Student: What surface does this 89-residue minibinder cover on ferredoxin from Bacteriovorax stolpii?

The target sequence: MKECIDNCLNCFRVCEEAVSRAIESSNINTEHVKLLQACATICMTSAEFMMIESNYHYDTCGLCAKICRACAKDCENGSEAWMQECYEACTKCAYSCEGMSKMGH

The starting binder: NFKLKIIKKKMLQFMIKFRLKVFEKNANYYEIVKSALEKAGKDDYAKEINPNWSKEEIKDYLLNVIKKLSDKDLFYIASFLRSEINKLI

The predicted pose of the binder on its target:
């Protein structure tokens, strides 16, 4: 659980910072920015639910994994350092959240 | 529970810091920061902002003020900044 919490907190930070980077583009991808915002929100929520030991943390981790996978796909082929950082953080978070979600049965 | 309260406050302060970063090149930076404080009901802090300050000075003022604010106040500021970001996209 501690590793999954740490991955969610890191992914939250990376996605929050990434919004400003994505908006600096000359052609803003609105759907990408919205997905970064959703990813940051679900990562923060999942981390909090795990820290308070809510029985619903299995469900929020499941949703977190889905959104992190989608966010990583948006960053997958980016050449910029912030996109590579976002891809790595989201992929790692999705993997740990998938494991956490499955423990809830 | 003390650890959770610290982490939650740090997350809210982080949200404000990086959402505010979106507006560093925005001509209305003063008005955005002033409105964020007003939205949280912190009119006294909002009135202290000098419109002639540089953006860096205004940012440093806000980041110092949020160290003193409750989680509820921080949430309102962060939510206001997200609403303003969504007007740009």
């Amino acid at each position: 659980m501690k590793e999954c919490i740490d991955n969610c907190l890191n992914c939250f930070r990376v996605c929050e910072e990434a919004v400003s980077r994505a908006i600096e583009s000359s052609n803003i991808n609105t759907e990408h920015v919205k997905l970064l915002q959703a990813c940051a929100t679900i990562c923060m929520t999942s981390a909090e639910f795990m820290m308070i030991e809510s029985n619903y943390h299995y469900d929020t981790c499941g949703l977190c994994a889905k959104i992190c996978r989608a966010c990583a796909k948006d960053c997958e082929n980016g050449s910029e350092a912030w996109m590579q950082e976002c891809y790595e953080a989201c992929t790692k978070c999705a993997y740990s959240c998938e494991g956490m979600s499955k423990m809830g049965h | 529970n003390f650890k959770l309260k610290i982490i939650k406050k740090k997350m809210l302060q982080f949200m404000i810091k990086f959402r505010l970063k979106v507006f560093e090149k925005n001509a209305n930076y003063y008005e955005i920061v002033k409105s964020a404080l007003e939205k949280a009901g912190k009119d006294d802090y909002a009135k202290e902002i000098n419109p002639n300050w540089s953006k860096e000075e205004i940012k440093d003022y806000l980041l110092n003020v949020i160290k003193k604010l409750s989680d509820k106040d921080l949430f309102y500021i962060a939510s206001f900044l997200r609403s303003e970001i969504n007007k740009l996209i």

Tutor: A mostly helical face. The target offers a hydrophobic patch of L9, F12, M44 and M51, the acids E16, E17 and E48, and another nonpolar spot around I23 and V33. The binder meets these with helix 1, helix 5 and its tail. All structures and binding outcomes here are computed, not measured.

Student: Binder F18, in helix 1, rests against target E17, while loop residue N26 has no steady contact. Where does F18Y+N26V land relative to the starting design?

Tutor: Above it in predicted binding, so it becomes the baseline that further mutations build on. Y18 still meets E17 and V26 makes no steady contact, so the contacts don't explain the gain.

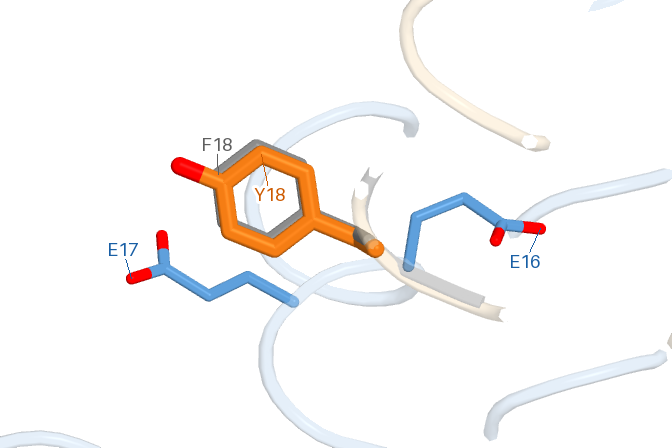
F18Y beside target E16 and E17, with the old side chain gray, the new one orange and target residues blue. The close-ups each come from a single predicted structure, whose polar contacts are dashed; the description keeps to bonds found in a majority of the models.

Student: Binder M11 lies against target F12 and M44. Should M11Q bind worse than the baseline?

Tutor: Yes, it is predicted to bind far worse. Glutamine reaches the same residues, but binder K8 loses its packing against target E48. Burying a polar amide in this hydrophobic patch is probably costly.

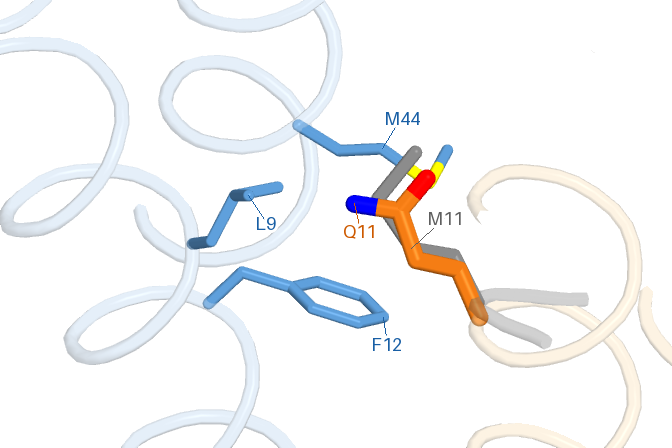
M11Q with target L9, F12 and M44.

Student: Binder Y18 touches target E17. Does binding get worse or better with Y18P?

Tutor: Most likely neither, by the prediction, so tyrosine stays. Proline touches target E16 and E17, while binder F14 gains target E17 and binder R82 packs against target Q37. An aromatic ring seems dispensable here.

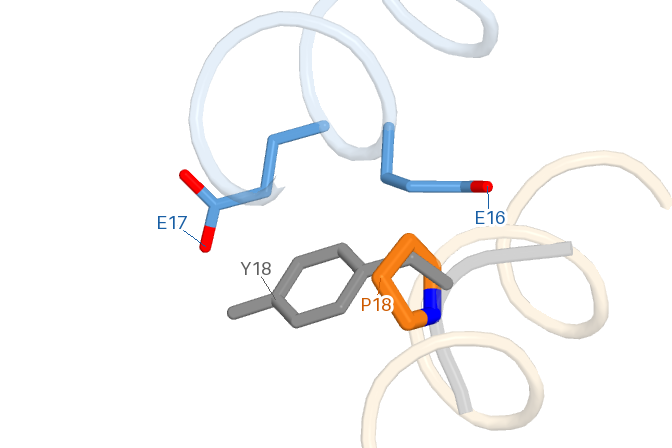
Y18P with target E16 and E17.

Student: In helix 1, L4 touches target M51 and K21 grazes target S20. Weaker or stronger with L4M+K21R?

Tutor: Much weaker, as modelled. M4 spreads over target E48, M51 and I52. The new arginine forms a salt bridge with target E17 but sits near the target's own R21. Repulsion may contribute, though neither mutation is tested alone.

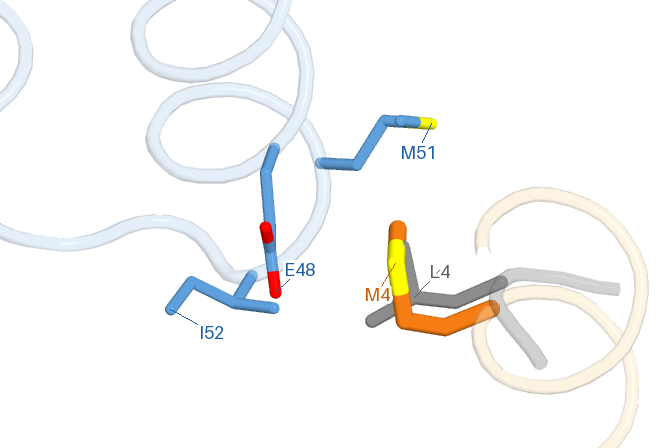
L4M with target E48, M51 and I52.

Student: Binder I7 touches target M51, and binder F14 covers target F12, R13 and E16. How would binding shift with I7T+F14W?

Tutor: It is predicted to weaken greatly. T7 has no steady contact, and W14 keeps only F12. Threonine may be too polar, tryptophan too bulky, or both.

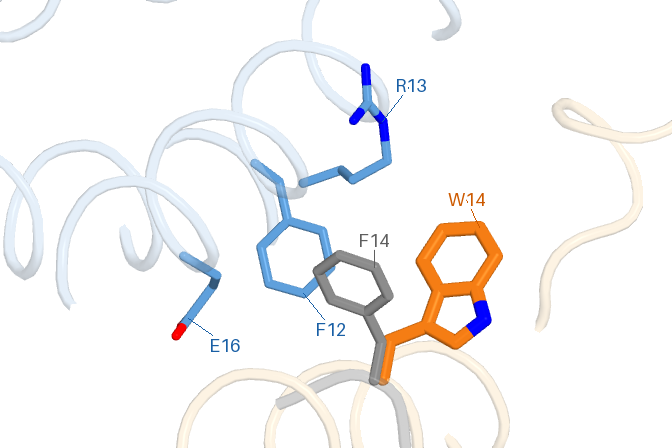
F14W with target F12, R13 and E16.

Student: Binder Y18 meets target E17, and R82 in helix 5 hydrogen-bonds to target T41. Is Y18L+R82T worse than the baseline?

Tutor: Yes, far worse in the prediction. The binder cannot be placed with confidence, so there are no new contacts to interpret. Losing the arginine's hydrogen bond is one possible cause.

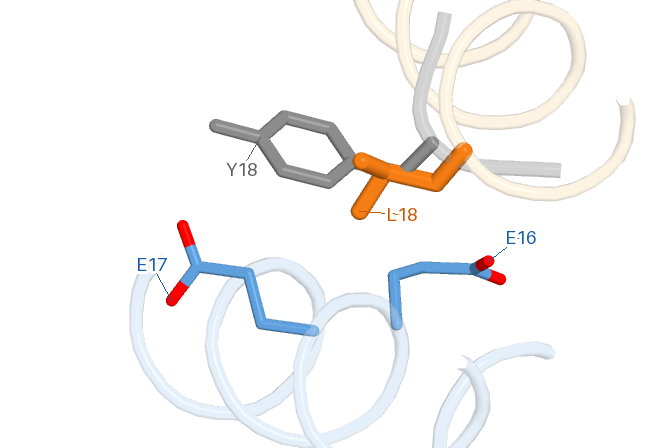
Y18L with target E16 and E17.

Student: Binder K8 packs against target E48 and forms a salt bridge with it. Where does K8R land relative to the baseline?

Tutor: On par, as computed, so lysine stays. Arginine keeps the bridge, and binder L4 picks up target I52. Either positive side chain apparently serves.

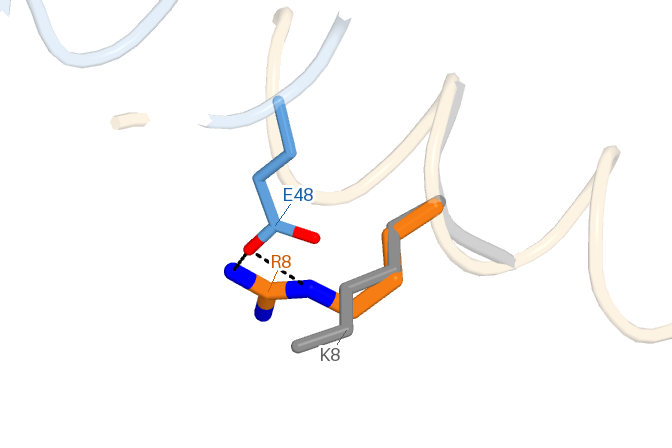
K8R with target E48.

Student: Binder M15, in helix 1, contacts target F12, E16 and M44. Should M15A bind worse?

Tutor: No, it is expected to bind better, and becomes the baseline. A15 touches only E16, and binder F14 loses target F12. However, binder M11 gains target R13, and binder R82 gains a salt bridge to E16. Removing bulk may let these neighbours settle more favorably.

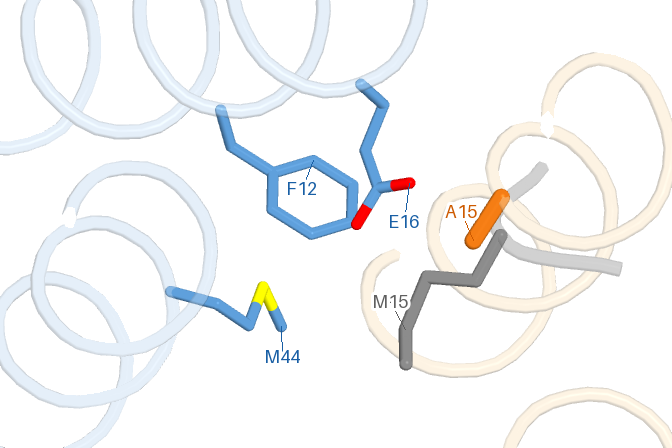
M15A with target F12, E16 and M44.

Student: Binder A15 now touches target E16, and binder V22 sits against target S20 and I23. Does binding get worse or better with A15G+V22I?

Tutor: Much worse, the prediction says. G15 only grazes target F12 and E16, while I22 adds target V19. Among other shifts, binder M11 loses target R13 and binder F14 loses E16. Glycine may loosen the helix, or isoleucine may crowd its site.

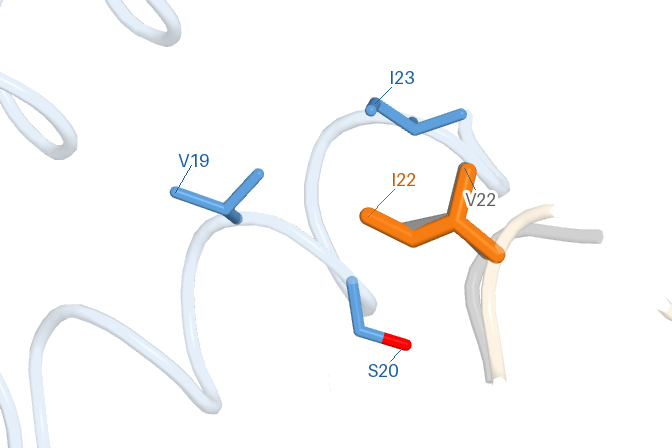
V22I with target V19, S20 and I23.

Student: Weaker or stronger with V22G, which removes that valine's side chain from target S20 and I23?

Tutor: Weaker, as modelled. Glycine hardly reaches either. Binder I85 gains target V19 and I23, but binder I89 loses I23, and the E24 residues of the two chains come close. Valine probably provides both packing and helix support.

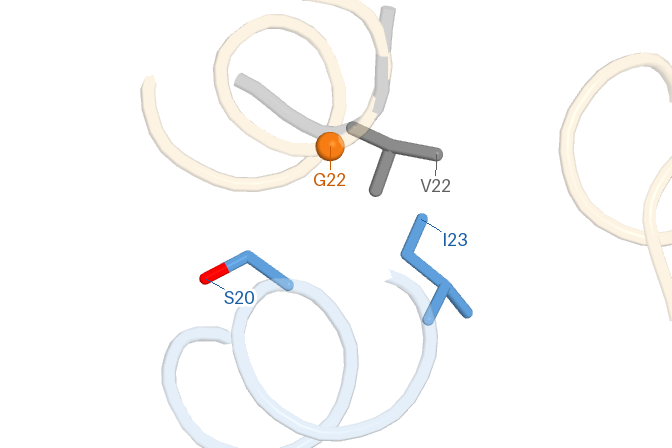
V22G with target S20 and I23.

Student: Binder K21 lies near the like-charged target R21, and binder V22 again starts on S20 and I23. How would binding shift with K21H+V22S?

Tutor: It is expected to weaken sharply. Both new residues touch only target S20, and binder I7 and M11 lose target L9 and R13, respectively. Lost nonpolar contact with I23 may outweigh any relief from repulsion.

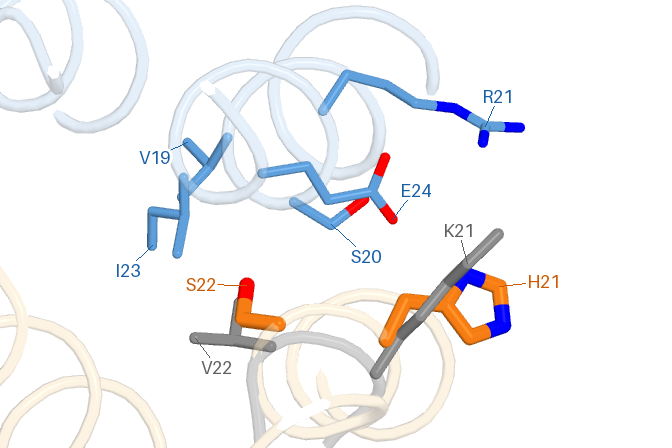
K21H+V22S with target V19, S20, R21, I23 and E24.

Student: Binder F14 lies on target R13 and E16, while I85 in helix 5 skims target V19, I23 and Q37. Is F14Q+I85L worse than the baseline?

Tutor: Yes, predicted binding is far worse. L85 settles against V19 and I23, but Q14 keeps only R13, which binder M11 loses. The phenyl ring may cover the carbon stems of those charged side chains better than glutamine can.

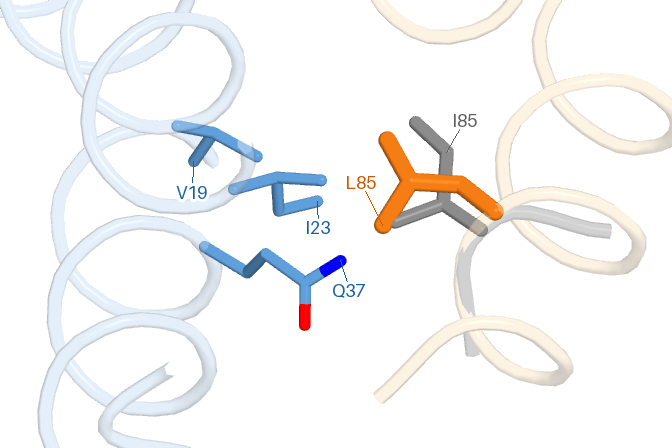
I85L with target V19, I23 and Q37.

Student: Binder R19, in helix 1, forms a salt bridge with target E16. Where does R19V land?

Tutor: Far below the baseline in the prediction, with no reliable bound arrangement. Valine has neither the charge nor the reach to pair with E16, which suggests that this bridge anchors the helix.

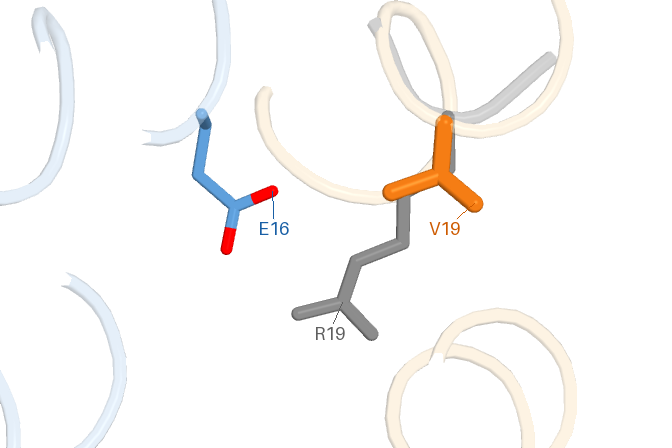
R19V with target E16.

Student: Binder I7 contacts target L9 and M51, and binder I85 skims target V19, I23 and Q37. Should I7V+I85L bind worse?

Tutor: No, it is expected to bind about the same, so the baseline stands. V7 keeps both partners, and L85 rests on V19 and I23. These conservative swaps seem to preserve the hydrophobic fit.

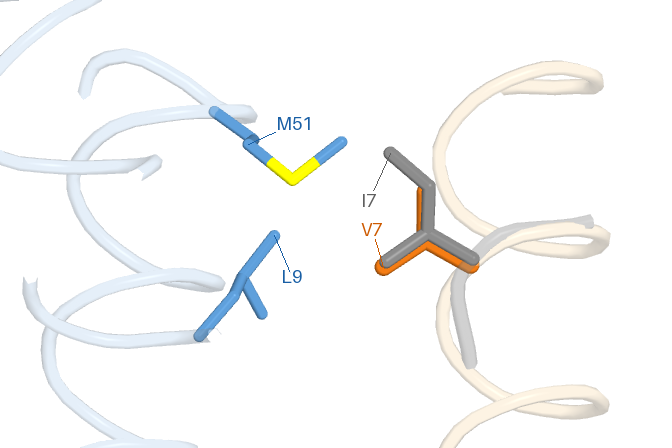
I7V with target L9 and M51.

Student: Binder Y18 touches target E17, and binder R82 links to target E16 and T41. Does binding get worse or better with Y18R+R82L?

Tutor: Far worse, as computed. R18 lies against E16 and L82 against target Q37, with the salt bridge and hydrogen bond gone. Both designs replacing R82 fare badly, which points to those polar links, although both also change position 18.

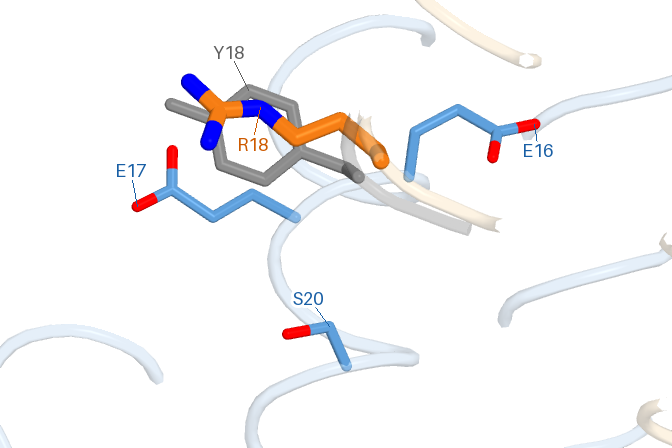
Y18R with target E16, E17 and S20.

Student: The binder's terminal I89 touches target I23, I28, T30 and V33, with a backbone hydrogen bond to T30, while I85 makes only glancing contacts. Weaker or stronger with I85L+I89V?

Tutor: Weaker, in the prediction. L85 meets target V19 and I23, but V89 retains only I23 and V33 and loses the hydrogen bond. Since I85L is tolerated alongside I7V, the shorter terminal side chain is the likelier cause.

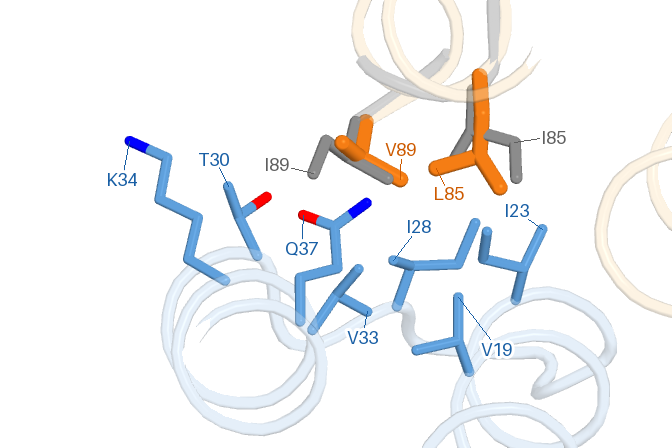
I85L+I89V with target V19, I23, I28, T30, V33, K34 and Q37.

Student: Binder I7 sits on target L9 and M51, and binder Y18 on target E17. How would binding shift with I7V+Y18K?

Tutor: It is predicted to strengthen, making this the baseline. V7 keeps both contacts, while K18 lies along target E16 and E17 and forms a salt bridge with E17. That charge pairing plausibly explains the gain, though Y18K is not tested alone.

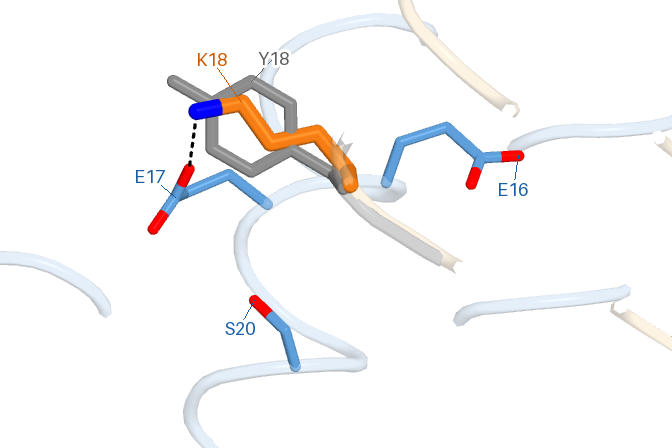
Y18K with target E16, E17 and S20.

Student: Binder F14 covers target R13 and E16, and binder I89 nestles among target I23, I28, T30 and V33. Is F14V+I89S worse than the baseline?

Tutor: Yes, far worse as modelled, and no trustworthy placement emerges. Shrinking two separate hydrophobic contacts probably removes too much packing, but their shares cannot be separated.

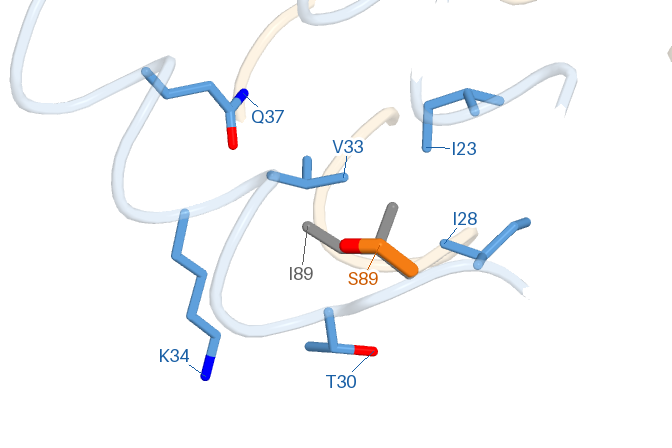
I89S with target I23, I28, T30, V33, K34 and Q37.

Student: Binder L12 has no steady contact, and binder A15 touches target E16. Where does L12F+A15M land?

Tutor: Below the baseline in predicted binding. The new phenylalanine finds no steady partner. M15 regains target F12 and M44, but binder V7 and M11 lose target L9, and M11 also loses target R13. As M15A suggests, bulk here may displace its neighbours.

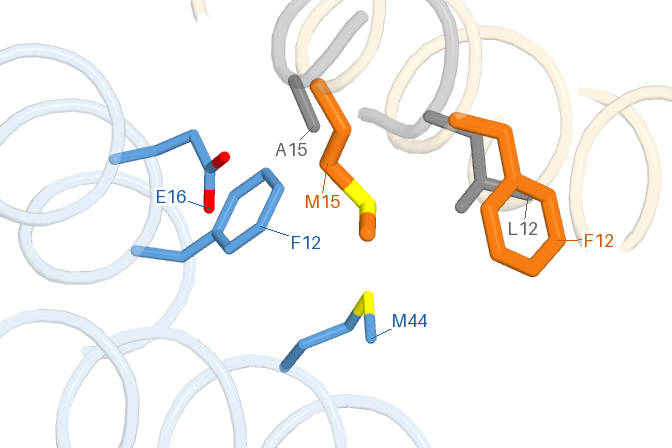
L12F+A15M with target F12, E16 and M44.

Student: Which design comes out best overall?

Tutor: The one carrying I7V+M15A+F18K+N26V, predicted to bind far better than the start, with a confidently modelled interface.

Its sequence: NFKLKIVKKKMLQFAIKKRLKVFEKVANYYEIVKSALEKAGKDDYAKEINPNWSKEEIKDYLLNVIKKLSDKDLFYIASFLRSEINKLI

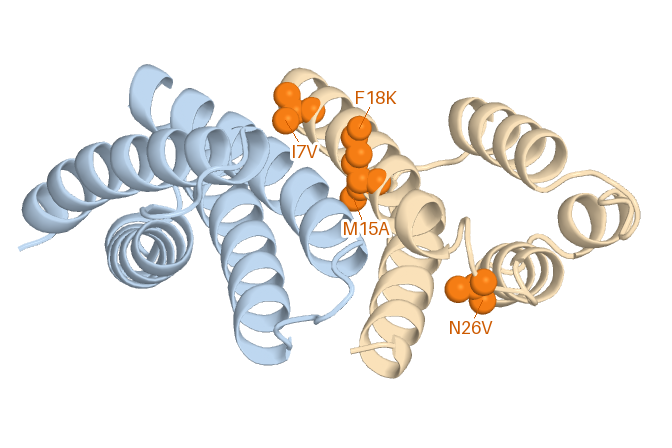
The final complex, with the target pale blue, the binder pale orange and side chains that differ from the start as orange spheres.

Student: What does this target want from a binder?

Tutor: The predictions favor nonpolar side chains at binder positions 4, 7 and 11 over the target's hydrophobic patch, with methionine clearly preferred to glutamine at 11. They favor phenylalanine at 14 across target R13 and E16, and a small alanine at 15. Binder V22 and I89 cover the spot around target I23.

They also favor positive charges facing the target's acids: binder R19 and R82 at E16, K18 at E17, and lysine or arginine at position 8 for E48. Binder R82 and N86 add hydrogen bonds to target T41 and Q37.

The changes to avoid, on these predictions, are removing binder R19, making position 11 polar, restoring methionine at 15 or stripping the side chain from 22. Replacing binder F14, R82 or I89 also looks unfavorable, though that evidence comes only from paired mutations.